The starting design is a 71-residue helical minibinder with this sequence: MTAKEQLIEFYAKEVNITVEETEGVFKLVEEVNPKFFDEMVELVRDDPGNLQEAFDEMLGMVIRIIFIGPN

It sits against a bacterial Activator of Hsp90 ATPase homologue 1/2-like C-terminal domain-containing protein, represented by this sequence: MNKIKVKAIIDANIQKVWKHWNNPESIKGWAFASNTWECPYAENDLKVGGRFLTRMSAKDNSESFDFTGIYTEVVEFDTIKYIMDKADGEKQHRECKILFLDLGDGTTKVEEEFYLEEINSEEVQKAGWQAILENFKKFVANNQ

In silico complex, binder last:
Amino acid sequence: MNKIKVKAIIDANIQKVWKHWNNPESIKGWAFASNTWECPYAENDLKVGGRFLTRMSAKDNSESFDFTGIYTEVVEFDTIKYIMDKADGEKQHRECKILFLDLGDGTTKVEEEFYLEEINSEEVQKAGWQAILENFKKFVANNQ
Amino acid sequence: MTAKEQLIEFYAKEVNITVEETEGVFKLVEEVNPKFFDEMVELVRDDPGNLQEAFDEMLGMVIRIIFIGPN
């Protein structure tokens, strides 16, 4: 299987996790991995056929890019699926799946699956996506 | 433990991936930008109190490589 999986257990209930995952104001607070980057802009039309845009920018203004795509499945408090728009150098759009699982103890498991991009190794891709998910975990902990 | 090993273990813990996965990431970063890589290891070698700063810069480079490209 040519997929990357990342996961984290978030110290918040599934309603709060879902809100922070999908609310553009929250997304601007976590949709970056390193303190040397930021997310100055986010849009999120969370419905099947709706589009999203998350802008990530290096704080030194050297680089900026938009992470964009279209939703193919939205089941509140359960599953999001989307297709990433094709990035420069990729030959195909990437399918992605996010699962939200209420663990029954006030915490929520978030698991993401991505098909491998063609350019970067599995290790590098996992390192980046897992780091963003860990930043989400920290954001939620600080914005209860 | 060498400065490089300290940074690898710090990165692996912060990102929640294995040491082996982190070694692979560091190998790629070193190949892409050897000067940057050496500077980050030296930052830790000069003072282990710089681990957080070196980690932030390494992770920022990984993000750049994934979303923008190696150059």

The binder's fourth helix lies across the target's A33–W37 loop, the strand around E63 and F65, and the helix beginning at E123. Its first two helices and their connecting loop also meet that target helix. All structures and binding effects here are computed, not measured. Each round alters the incumbent, meaning the best binder so far.

What does E21K do in the binder's second helix? It is predicted to diminish binding. E21 forms a salt bridge with the target's K126, whereas lysine puts a positive charge beside it. Trading attraction for repulsion is the likely cause, and the starting design remains the incumbent.

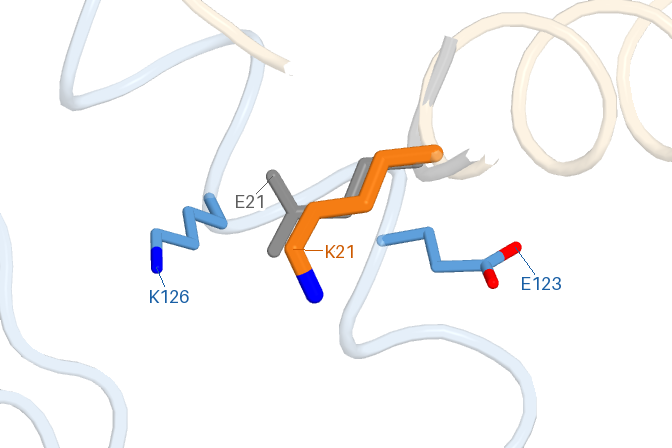
E21K beside target E123 and K126, with the old side chain gray, the new one orange and target residues blue. Each close-up shows one of several predicted models, with close polar atoms joined by dashes; a bond that most other predictions lack is treated as absent in the text.

How does I17M/E21D fare? Predicted binding diminishes, so the pair is dropped. In the binder's loop, I17 rests against the target's A127 and Q130, while methionine keeps only A127. Aspartate, shorter than glutamate, loses the salt bridge to target K126, and binder V15 slips off target A127. Either change could be responsible.

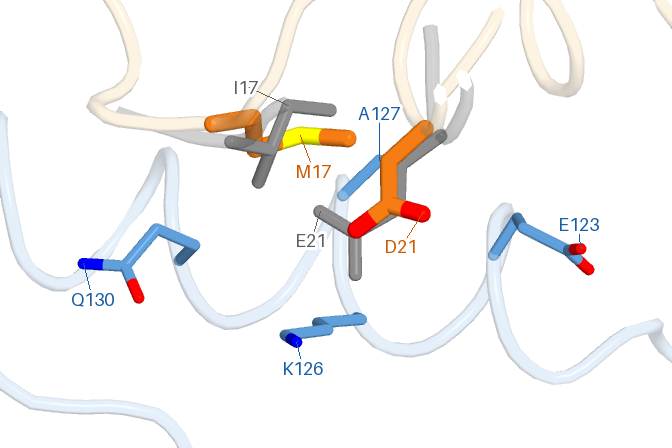
I17M/E21D with target E123, K126, A127 and Q130.

What follows from V15W in the first helix? The change is predicted to diminish binding and is set aside. Valine nestles among the target's A127, Q130 and A131; tryptophan instead meets A131 and E134, and binder N16 loses its hydrogen bond and packing with E134. The large ring probably disrupts a fit suited to a compact side chain.

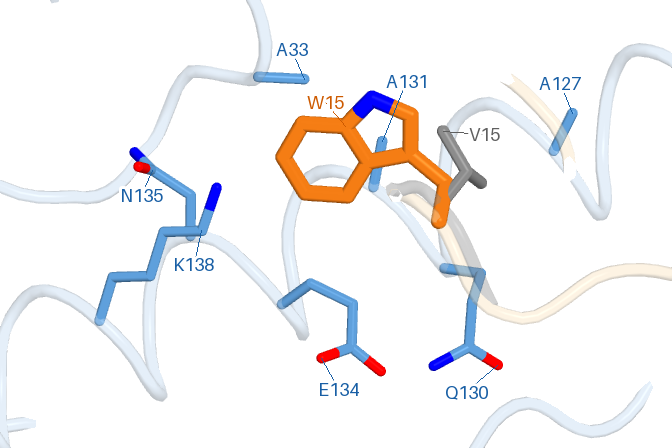
V15W with target A33, A127, Q130, A131, E134, N135 and K138.

What happens with G60L in the fourth helix? Binding is predicted to diminish sharply, and glycine stays. G60 makes a backbone hydrogen bond with the target's W37. The leucine variant cannot be placed reliably on the target, so its contacts are unknown. Plausibly, the helix approaches too closely here to accommodate leucine.

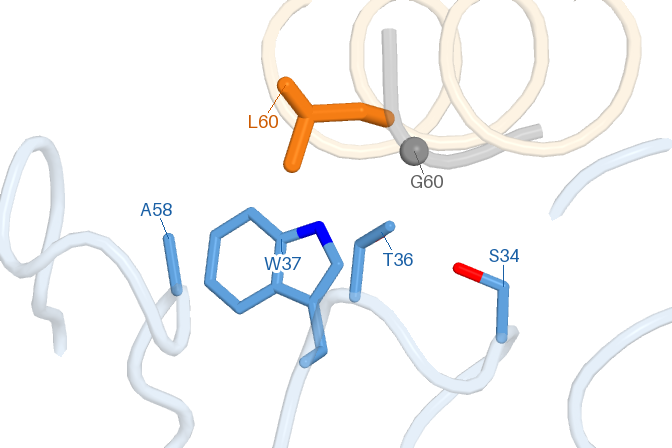
G60L with target S34, T36, W37 and A58.

How does L28Q affect the second helix's fit? It is predicted to boost binding and gives a new incumbent. Leucine simply leans on the target's V124. Glutamine keeps that contact and hydrogen-bonds to target N120 and S121, including the latter's backbone, so its amide appears well matched to this polar loop. Elsewhere, binder P70 settles against target I119, while binder F67 leaves target W129.

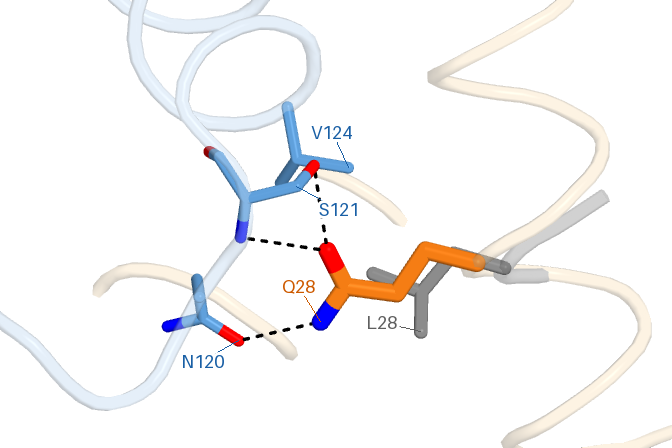
L28Q with target N120, S121 and V124.

With Q28 carried forward, what does V25I do? It is predicted to diminish binding greatly, so valine is retained. Both side chains touch the target's E123 and V124, but isoleucine also reaches A127. Meanwhile, binder I17 loses target A127 and binder I63 loses target W37. Even one extra carbon may crowd the neighbours here.

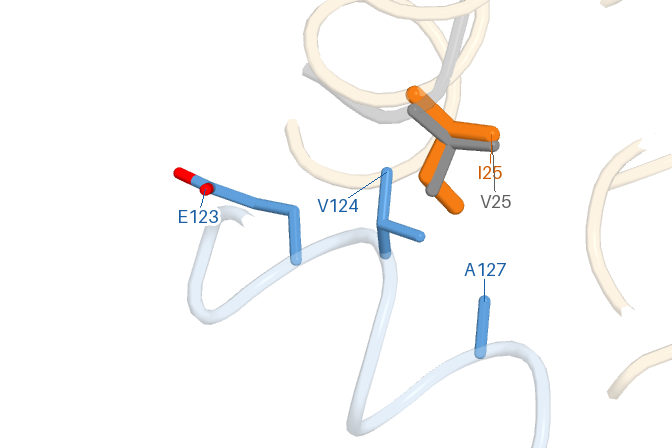
V25I with target E123, V124 and A127.

What comes of N16G/R64M? Predicted binding diminishes steeply, and the incumbent stands. Glycine gives up the binder loop's hydrogen bond to target E134 and only grazes Q130. Methionine still lies against target E63 but cannot form arginine's salt bridge. Binder G60 also loses its bond to target W37, and binder F67 its contact with target I132. Both polar losses may matter, though their effects cannot be separated.

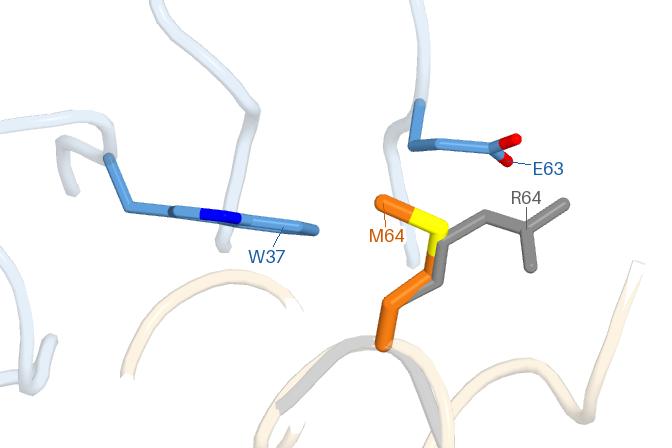
R64M with target W37 and E63.

How does D56N in the fourth helix compare? The amide is predicted to diminish binding and is not kept. The backbone hydrogen bond with the target's S34 survives, but packing against its N35 disappears. Since the two side chains are similar in size, aspartate's negative charge may be what matters.

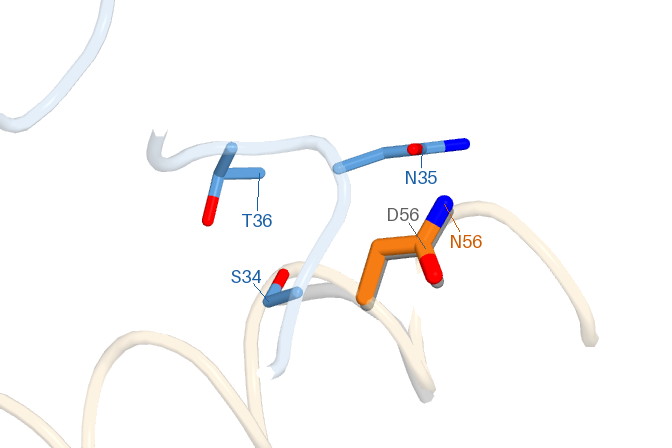
D56N with target S34, N35 and T36.

What is the effect of F67M on the binder? It is predicted to diminish binding, leaving the incumbent in place. The binder's phenylalanine sits among the target's F65, F67 and I132, whereas methionine reaches only F65. The backbone hydrogen bond between binder I65 and target N120 also goes. A broad, rigid ring probably fills this hydrophobic patch better than a flexible chain.

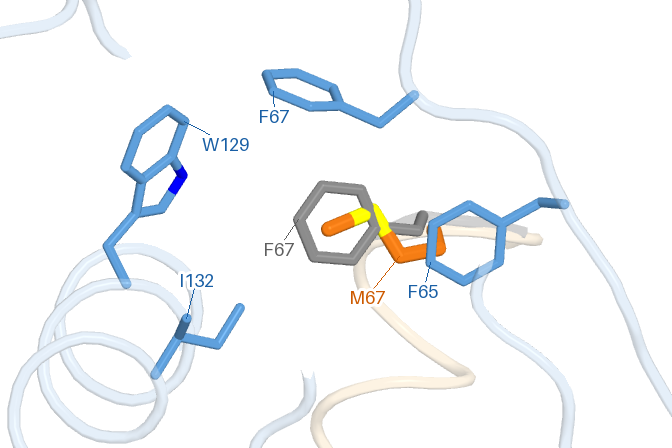
Binder F67M with target F65, F67, W129 and I132.

What about I65L, in the same helix? This change is predicted to boost binding, and it joins Q28 in the incumbent. Either residue makes the backbone hydrogen bond with the target's N120, while binder G60 now loses its bond to target W37. These contacts do not explain the gain.

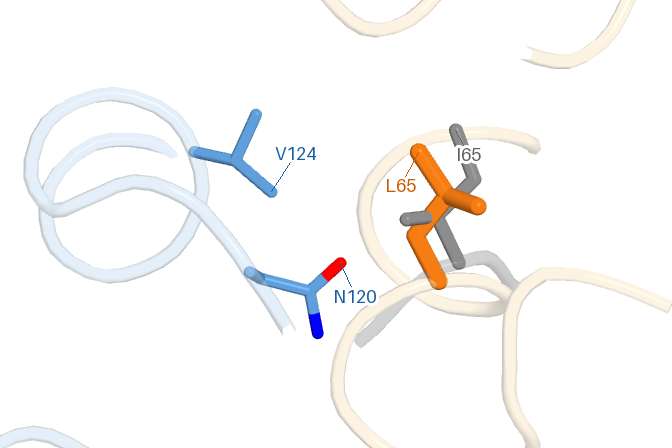
I65L with target N120 and V124.

Does K4E alter anything? Predicted binding stays about level, so the change is not adopted. Neither lysine nor glutamate makes lasting contact with the target from this first-helix position, which probably explains why reversing the charge matters so little.

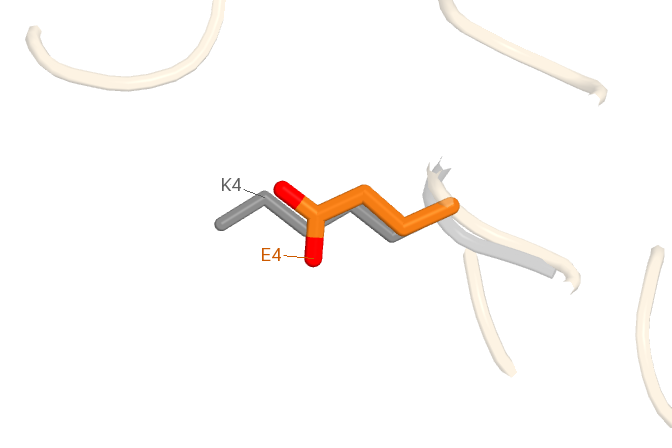
K4E, with no target residue near enough to draw.

Does G49S, in the fourth helix, make a difference? It is predicted to leave binding essentially unchanged, and the incumbent keeps glycine. Serine adds a small polar side chain but, like glycine, finds no consistent partner on the target.

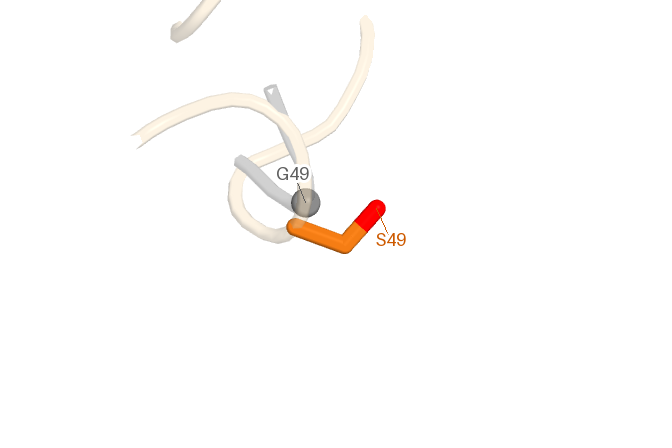
G49S, with no target residue within drawing range.

What results from G24K/P70I? Together they are predicted to diminish binding, and both are discarded. Lysine turns a glancing contact with the target's E123 into a salt bridge, while isoleucine loses proline's light touch on target I119. Binder V62 and L65 gain packing against target A127 and V124 respectively, but Q28 no longer packs against target N120. A new salt bridge does not guarantee a net gain, and neither change can be blamed alone.

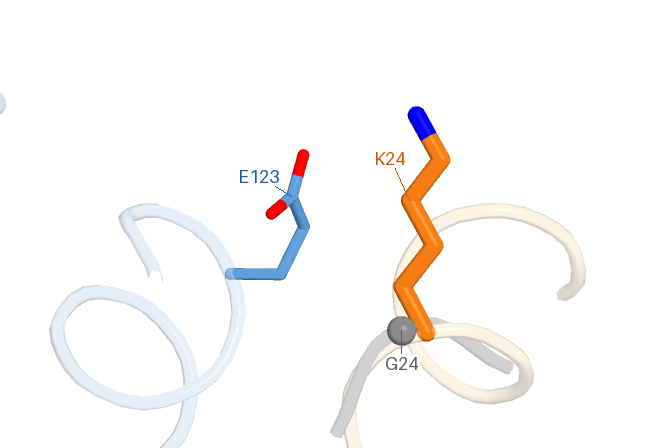
G24K with target E123.

How does D56P perform? Binding is predicted to diminish, so aspartate remains. Proline preserves the contacts with the target's S34 and N35, and binder V62, L65 and F67 gain contacts with target A127, V124 and M56 respectively. Nothing there explains the decline. Like asparagine, however, proline removes the negative charge, and it may also strain the helix.

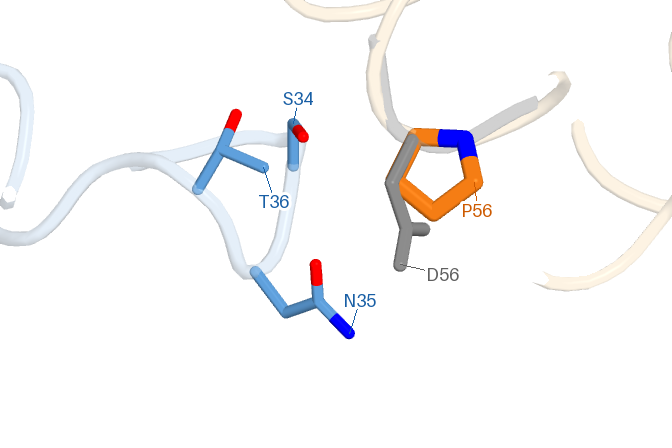
D56P with target S34, N35 and T36.

What does V25Q bring? It is predicted to diminish binding severely and is rejected. Glutamine keeps the target's V124, leaves E123 and hydrogen-bonds to N120 as the whole binder shifts. New contacts appear, including a hydrogen bond from binder N33 to target E63, but binder V15 loses target Q130 and A131, and N16 loses its bond to target E134. As with isoleucine, a side chain larger than valine seems to disturb the wider fit.

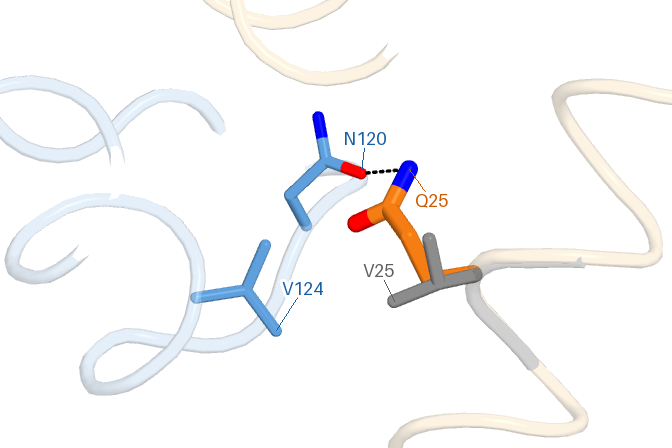
V25Q with target N120 and V124, the old binder overlaid on the new pose.

Where does Y11F/L65I lead? The pair is predicted to boost binding greatly and becomes part of the incumbent. In the first helix, phenylalanine only brushes the target's A127, as tyrosine does. Binder position 65 keeps its backbone hydrogen bond with target N120, and binder I66 loses contact with target G128, so the contacts leave the gain unexplained. Because L65I merely undoes an earlier favorable change, Y11F is the likely source. Removing the hydroxyl might improve packing within the binder.

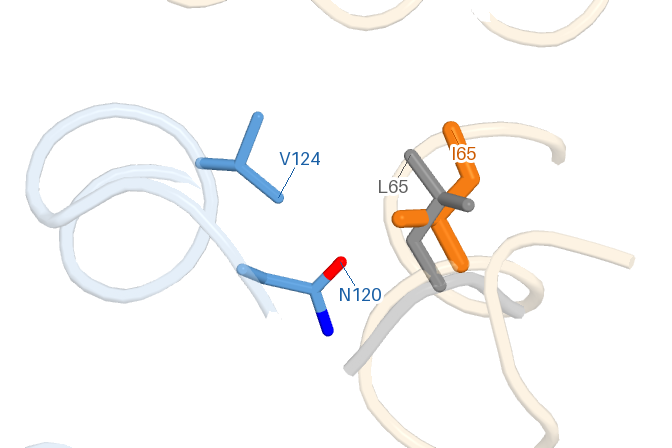
L65I with target N120 and V124.

How does this incumbent respond to F11Y/R64H? Its binding is predicted to diminish sharply, so neither change is kept. Tyrosine still just skims the target's A127. Histidine, usually uncharged, replaces the salt bridge to target E63 with a hydrogen bond, and binder D56 gains a hydrogen bond to target N35. Restoring tyrosine could account for much of the loss, leaving histidine's share uncertain.

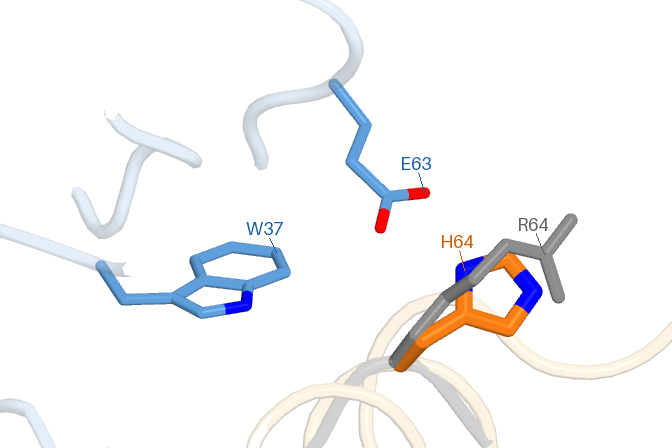
R64H with target W37 and E63.

The best design overall carries Y11F/L28Q, which together are predicted to boost binding greatly over the start. Its modelled interface is confidently placed, and its sequence is: MTAKEQLIEFFAKEVNITVEETEGVFKQVEEVNPKFFDEMVELVRDDPGNLQEAFDEMLGMVIRIIFIGPN

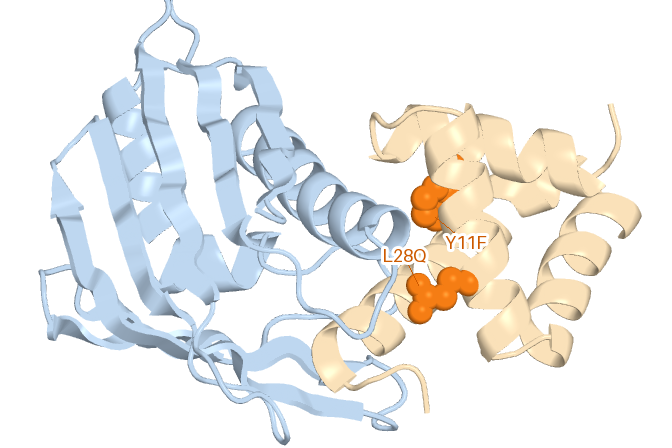
The whole final complex, with the target pale blue, the binder pale orange and the Y11F/L28Q side chains as orange spheres.

For this target, the predictions favor a binder whose fourth helix presents hydrophobic L59, I63, I66 and I68, with aromatic F67 against the target's F65, F67 and I132. They favor glycine at binder position 60, compact valines at 15 and 25, aspartate at 56 and, apparently, phenylalanine at 11.

Around that core, they favor matched polar partners: binder Q28 for target N120 and S121, and binder E21 for target K126. Binder N16 and R64 appear to suit target E134 and E63 respectively, though they are tested only in paired changes. The things to avoid are extra bulk at binder positions 15, 25 and 60, a positive charge at 21, and loss of the acid at 56 or the ring at 67.